# Design review of a minibinder against an Actinomycetes PIN domain-containing protein

The starting design is an 88-residue minibinder, modelled against a helix near the C-terminal end of a PIN domain-containing protein sequence from Actinomycetes.

Target: MPEPLVYVDSDIFLNVIKKEKGLWPNSYKVLRAAYRGDIQIVASTLLLVELNGRKGDVDASERDRIVEEYLERLEIQWVEVDLLVAREVRQLADKYKLRGPDATHLATAVRTKADYFFSRDKAFPYGTTVGITHVTNPREVWDPTTDDAEIDVQAAAEVGPA

Starting design: SFNLALFRVMRRNGVSGENMRKFFKALFDQKAKGLSDDDARAIYEKYIAPSLPFSDKVLDVFVTALRPNVEASTKEGVMKSLDDFLAQ

This is the structural model for those sequences.
Amino acid sequence: MPEPLVYVDSDIFLNVIKKEKGLWPNSYKVLRAAYRGDIQIVASTLLLVELNGRKGDVDASERDRIVEEYLERLEIQWVEVDLLVAREVRQLADKYKLRGPDATHLATAVRTKADYFFSRDKAFPYGTTVGITHVTNPREVWDPTTDDAEIDVQAAAEVGPA
Amino acid sequence: SFNLALFRVMRRNGVSGENMRKFFKALFDQKAKGLSDDDARAIYEKYIAPSLPFSDKVLDVFVTALRPNVEASTKEGVMKSLDDFLAQ
């Protein structure tokens, strides 16, 4: 049975590295699922460009950690931004009111027939299907694991007593 | 909140409602006598670990967060919240 294809953008990695409250646990579960081989991550080479972002967004040590801990160790299916992707970008940008980079991510996912498109940007048409690609959090595409439970416990501990 | 998040984690990972109730009841029964980290670990081992074993590091995080939550809560409040959760 082939693993589900899950397309991610750079924010998923940044959520984890920066421990962004409310966001990091589900992003980390997706990355851990890929480590286990329960899903196959798909990403655009545009992601690499975004990680070389401006000073203040991602410093060199954070970028190096993402590369070394995740990008080199995950079996990521990398997709180049070619002319065919670029042609579809305009159509998706117009239809969904997306900026160029966001439309590039979505076009890449759709053209590669990813099962899921997972991004934190609310500009994406969450809850819809574009082509065969579900624009949503890929929760429950793999069976519950000890990794998932441990991540949830750590996140719950951050809330503290209420 | 912490309790609701914990209820969800336990149920998703196969901890029975019966064991969840026994777990929290045991914690509050022990609170009346003084709840140490070791007490909390023992109660976890009895009711939760068979379905949801944590690594030592994560168990430490869990116990550290759990004890202040139990100290700040009432048995009646937590058991009612759990009953409400399990009914849905």

From binder helix 1, F2 rests on target A156, V9 on target A149 and D152, and R12 on target P144. A binder loop sets F54 against target A149, E150 and V153, while S55 hydrogen-bonds to E150. From binder helix 4, V58, V61, F62 and A65 together cover target E150, V153, Q154 and A157.

All structures and substitution effects here are inferred from computation, not measured. Each mutant is compared with the reference, the best design up to that point.

## R12G

Binder R12, in helix 1, lies against target P144 and near the like-charged target K29. Glycine is predicted to make the binder hold the target far worse. The mutant has no reliable pose. Losing the side chain and loosening the helix probably outweigh any relief from charge repulsion.

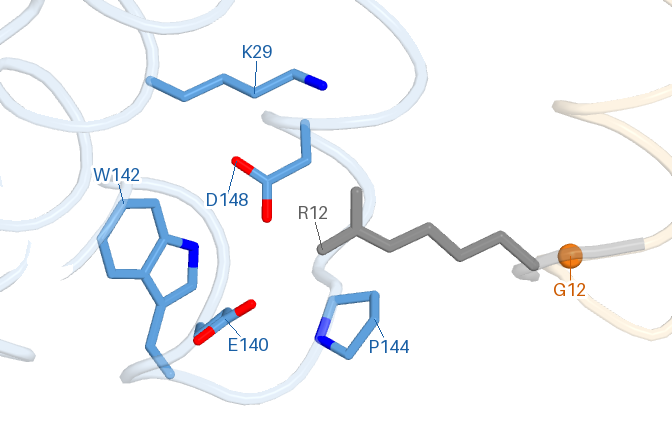
R12G with target K29, E140 and P144, showing the old side chain in gray, the new residue in orange and the target's residues in blue. The close-ups each come from a single predicted structure, whose polar contacts are dashed; the description keeps to bonds found in a majority of the models.

## L52K

Binder loop residue L52 only grazes target A149. With lysine, the predicted affinity trails the reference's by a wide margin. No dependable pose emerges, and so faint a contact does not explain the loss. The leucine may help hold the binder's own loop in shape.

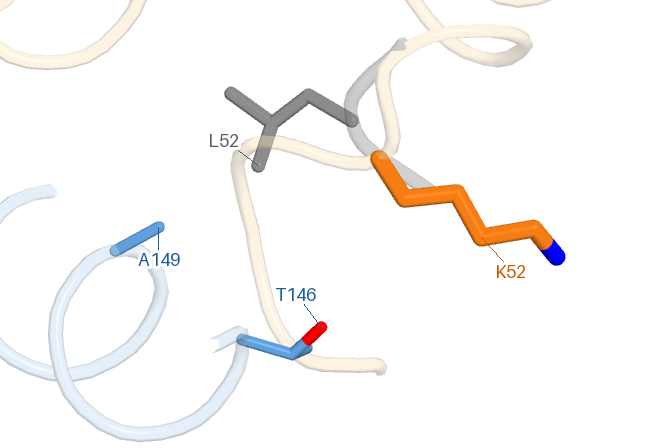
L52K laid onto the earlier pose, with target T146 and A149.

## N69V

Binder N69, in helix 4, brushes target P161 and A162. Valine is roughly binding-neutral in the prediction and is not carried forward. It settles against P161, but this contact with the target's tail appears to add little.

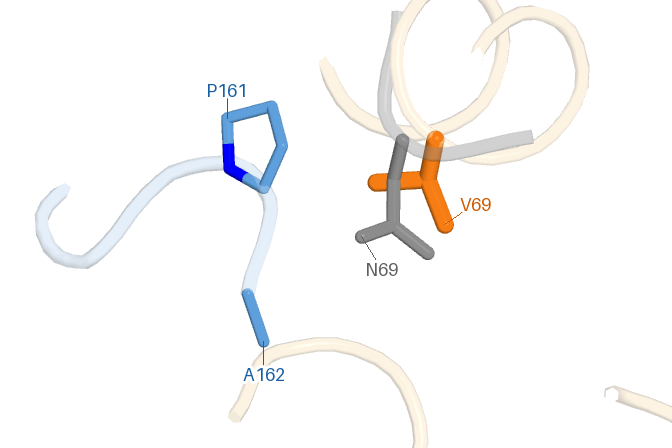
N69V with target P161 and A162.

## V58R

Binder V58, in helix 4, sits against target E150 and V153. Following V58R, the target is expected to be bound far worse than by the reference. The mutant cannot be placed with confidence. Arginine could in principle pair with E150, but it is probably too long and polar for the space valine fills.

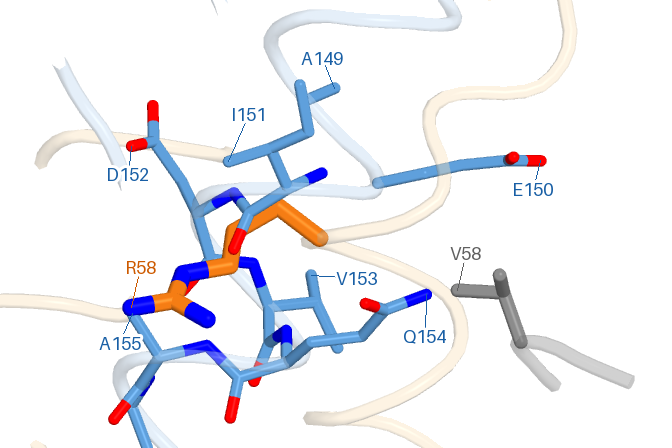
V58R laid onto the earlier pose, with target residues A149 through A156.

## N69D

This substitution puts a negative charge where binder N69 lightly meets target P161 and A162. Predicted binding deteriorates versus the reference, and the pose is uncertain. Since valine is tolerated here, the likely problem is the added charge near an acidic stretch of target, rather than the missing amide.

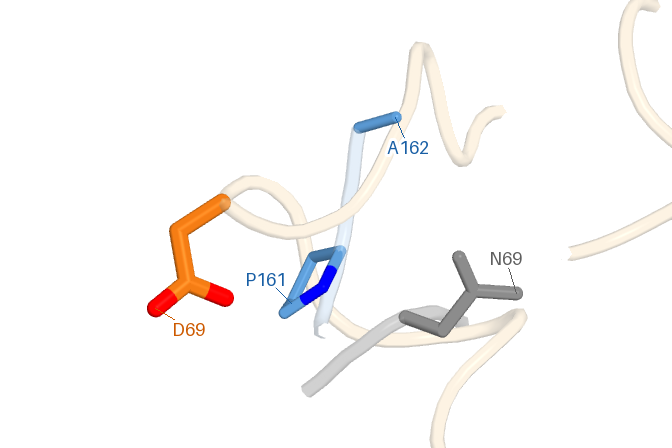
N69D laid onto the earlier pose, with target P161 and A162.

## S55Y

Binder loop residue S55 hydrogen-bonds to target E150 through its backbone and side chain. Tyrosine makes the design a worse binder in the prediction, with no trustworthy pose. Its hydroxyl probably lies too far from the backbone to reproduce serine's close hold on the carboxylate.

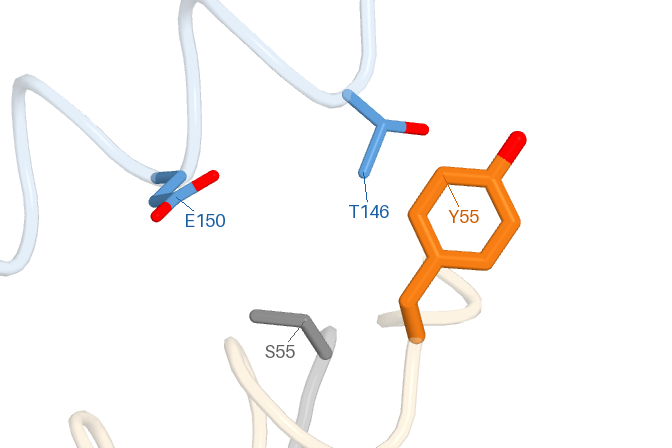
S55Y with target T146 and E150.

## F54D

In the same binder loop, F54 covers target A149, E150 and V153. Aspartate is a predicted loss for binding. The mutant's placement is unresolved, but the substitution plausibly strips away nonpolar cover while setting a like charge beside E150.

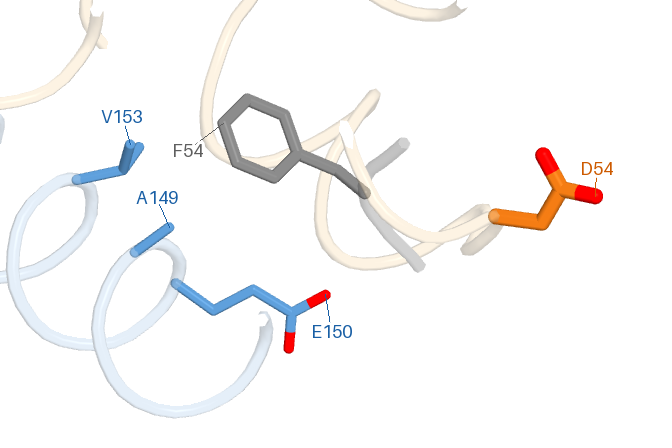
F54D laid onto the earlier pose, with target A149, E150 and V153.

## V9R

Binder V9, in helix 1, contacts target A149 and D152. The computed affinity with arginine falls far below that of the reference. No convincing pose results. As at binder position 58, a nearby acid seems unable to compensate for crowding a long, charged side chain into a valine's place.

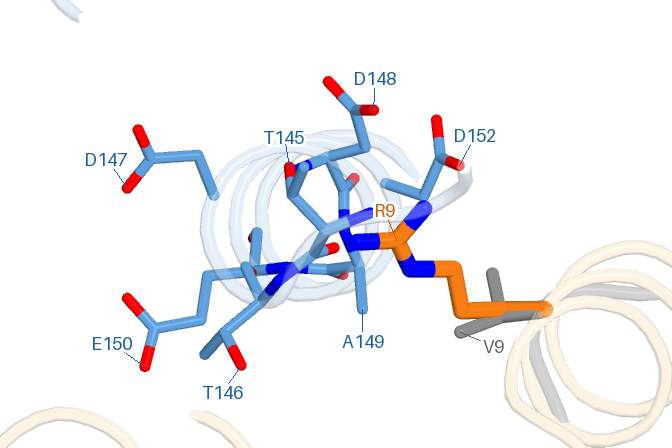
V9R laid onto the earlier pose, with target residues including D148, A149 and D152.

## N13Y

Binder N13, in helix 1, only skims target P144, T145 and A149. Tyrosine is a large predicted gain for binding, and this mutant becomes the reference.

Y13 lies against target P144, D148, A149 and D152 and hydrogen-bonds to target E140 and D152, while binder V9 loses its contact with A149. The ring probably fills space that asparagine leaves open where the target's loop meets its helix, and its hydroxyl suits the surrounding acids.

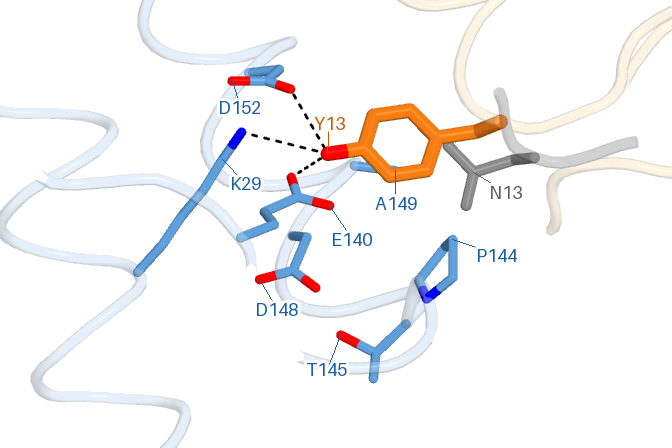
N13Y with target E140, P144, D148, A149 and D152.

## F62L

Binder F62, in helix 4, rests on target V153. Following F62L, the target is predicted to be bound better than by the reference, so leucine is carried forward alongside Y13. L62 keeps the V153 contact, and binder F54 picks up contact with target A149. The smaller side chain may let the neighbouring surfaces fit more closely.

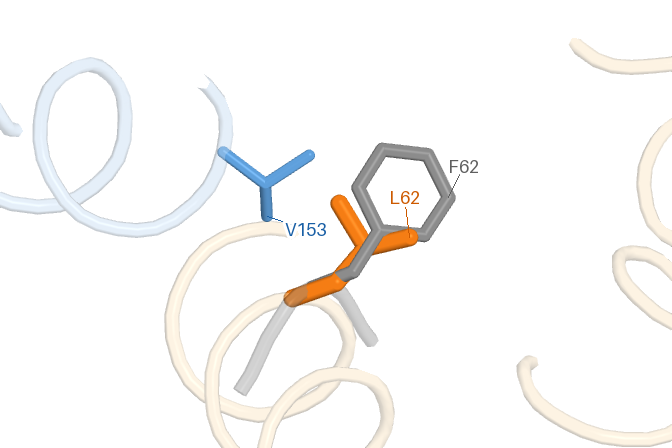
F62L with target V153.

## V61N

Binder V61, in helix 4, leans on target Q154. With asparagine, modelled binding deteriorates sharply versus the reference. N61 merely grazes target A157. Binder L52 also loses contact with target A149, and binder S55 loses a hydrogen bond to target E150, suggesting that the polar substitution unsettles the adjoining loop too.

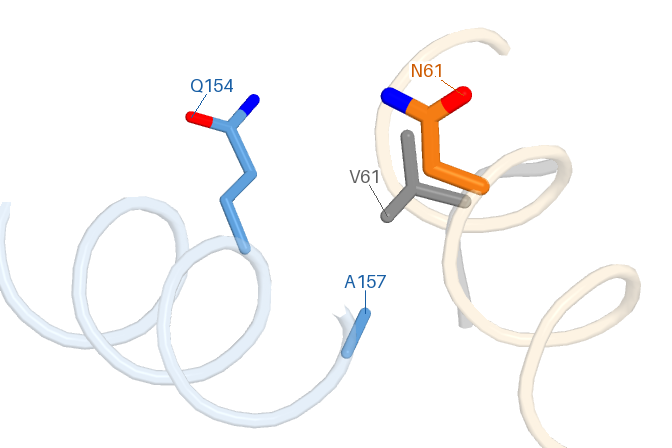
V61N with target Q154 and A157.

## Y13V

In the reference, binder Y13 hydrogen-bonds to target E140 and D152 and contacts target P144, D148 and A149. Valine is predicted to make the design bind far worse. Only a faint touch on A149 remains, so nonpolar character without tyrosine's reach and hydroxyl appears insufficient.

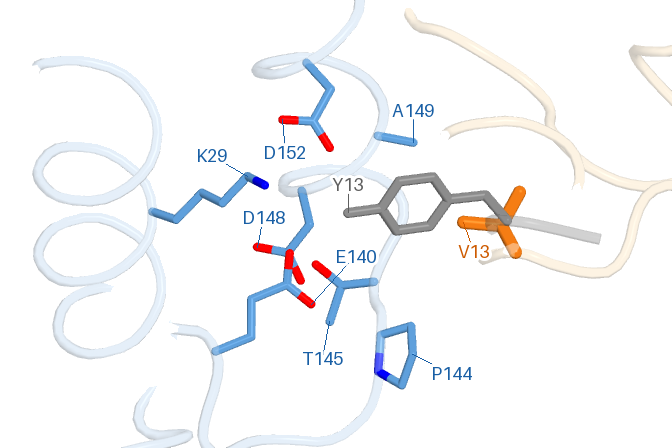
Y13V with target E140, P144, D148, A149 and D152.

## Y13N

This mutant returns binder Y13, with its ring packing and its bonds to target E140 and D152, to asparagine while keeping binder L62. Its predicted affinity lags far behind the reference's. N13 scarcely reaches target P144, T145 and A149, and binder L52 loses its packing against A149. Asparagine can form hydrogen bonds but seems too short to make them here.

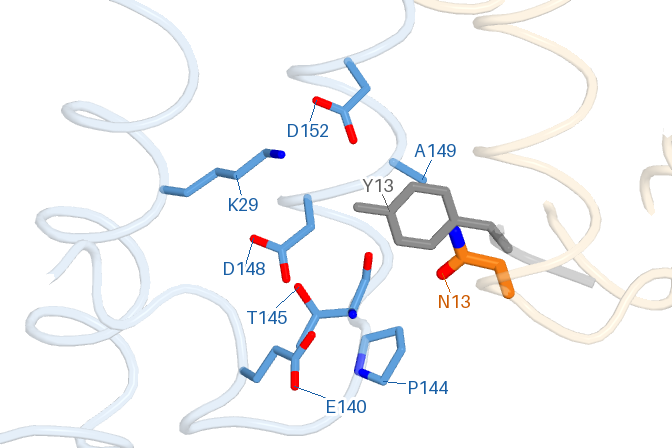
Y13N with target E140, P144, T145, A149 and D152.

## F2W

Binder F2, at the start of helix 1, lies over target A156 and A157 in the reference. Tryptophan is a computed loss for binding. W2 hydrogen-bonds to the backbone of A156 and shifts its packing to target V159 and G160. The new bond apparently does not repay the lost fit over the alanines.

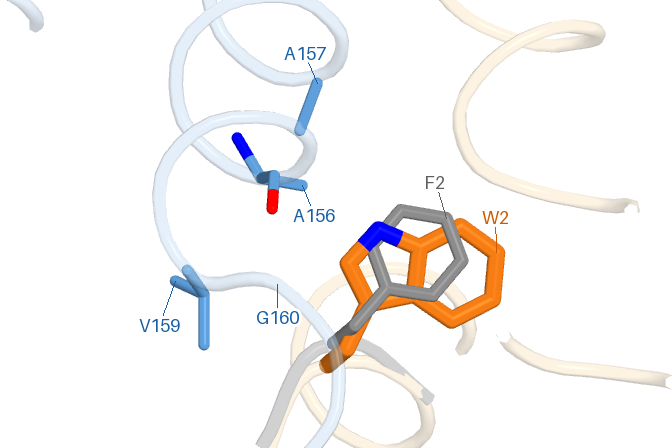
F2W with target A156, A157, V159 and G160.

## L62A

Binder L62 meets target V153 from helix 4. After substitution with alanine, the target is expected to be held less well than by the reference. A62 makes no consistent target contact, probably because a methyl group cannot span the gap.

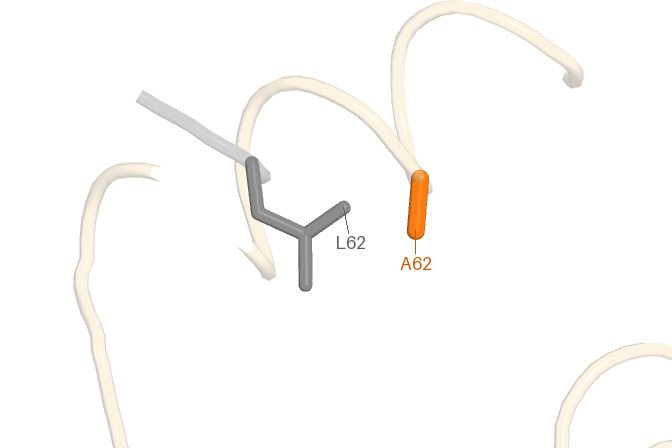
L62A with the old binder laid onto the new pose and no target residue near enough to be drawn.

## F54L

Binder F54 reaches from its loop to target A149, E150 and V153. With leucine, predicted binding improves over the reference, and the substitution is carried forward with Y13 and L62.

L54 stays against E150 and V153, and contacts shift elsewhere. Binder F2 reaches target G160, binder R12 forms a salt bridge with target D152, and binder Y13 bonds to the backbone of target D148. Y13 gives up its bond to target E140 and its packing on P144, and binder L52 comes off target A149. The gain may therefore reflect a resettling of the whole interface around a smaller nonpolar residue.

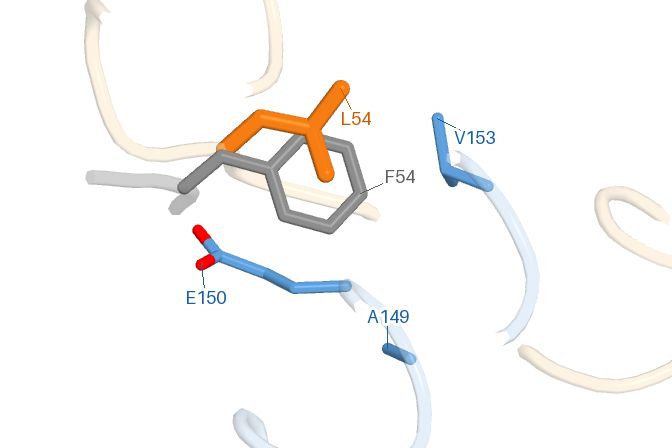
F54L with target A149, E150 and V153.

## L62W

Tryptophan replaces binder L62, which rests on target V153. The modelled affinity trails that of the reference, so leucine stays. W62 still touches V153, and contacts alone do not explain the drop. Together with the phenylalanine and alanine results, it suggests a site suited to a medium-sized side chain.

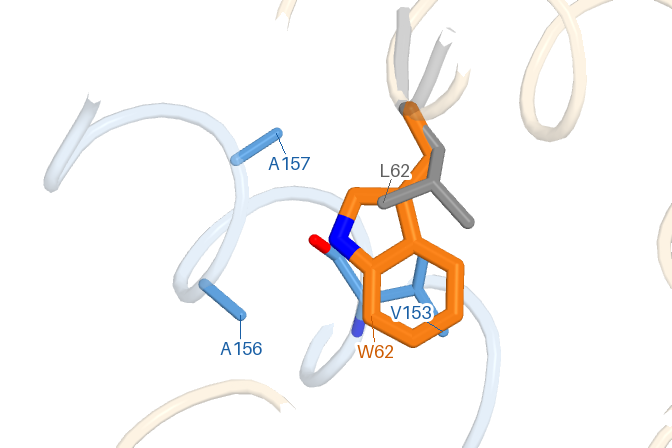
L62W with target V153, A156 and A157.

## The design with N13Y, F54L and F62L

The best design of the series carries N13Y, F54L and F62L. It is predicted to bind far better than the start, and its interface is modelled with confidence.

Final design: SFNLALFRVMRRYGVSGENMRKFFKALFDQKAKGLSDDDARAIYEKYIAPSLPLSDKVLDVLVTALRPNVEASTKEGVMKSLDDFLAQ

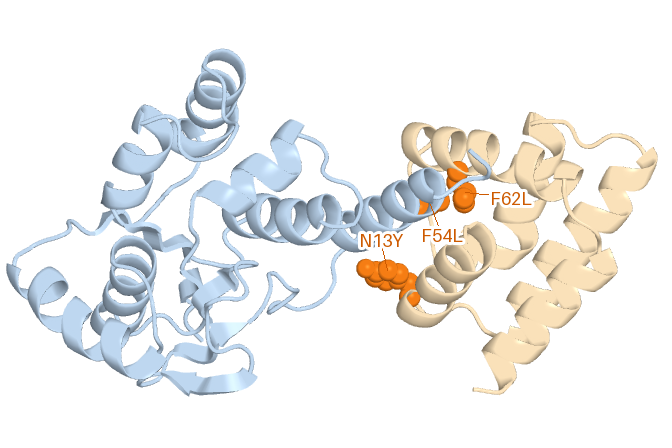
The whole final complex, with the target in pale blue, the binder in pale orange and the side chains that differ from the start as orange spheres.

## What this target wants from a binder

The predictions favor compact nonpolar side chains around target V153: leucine at binder positions 54 and 62 and valine at 58. They also favor keeping binder V9 against target D152 and binder F2 over target A156 and A157. Binder L52 and V61 appear worth keeping, although neither is a main contact in the final model.

At the acidic edges of this patch, the predictions favor tyrosine at binder position 13, which combines packing with hydrogen bonds to target D152 and the D148 backbone. They also favor binder S55, which holds target E150, and binder R12, which forms salt bridges with target E140 and D152 in the final model.

On the binder, they disfavor the charged residues tried at 9, 52, 54, 58 and 69, glycine at 12, short side chains at 13, tyrosine at 55 and asparagine at 61. Among nonpolar residues, fit appears to count for more than bulk: tryptophan ranks below phenylalanine at 2, and both aromatic rings and alanine rank below leucine at 62.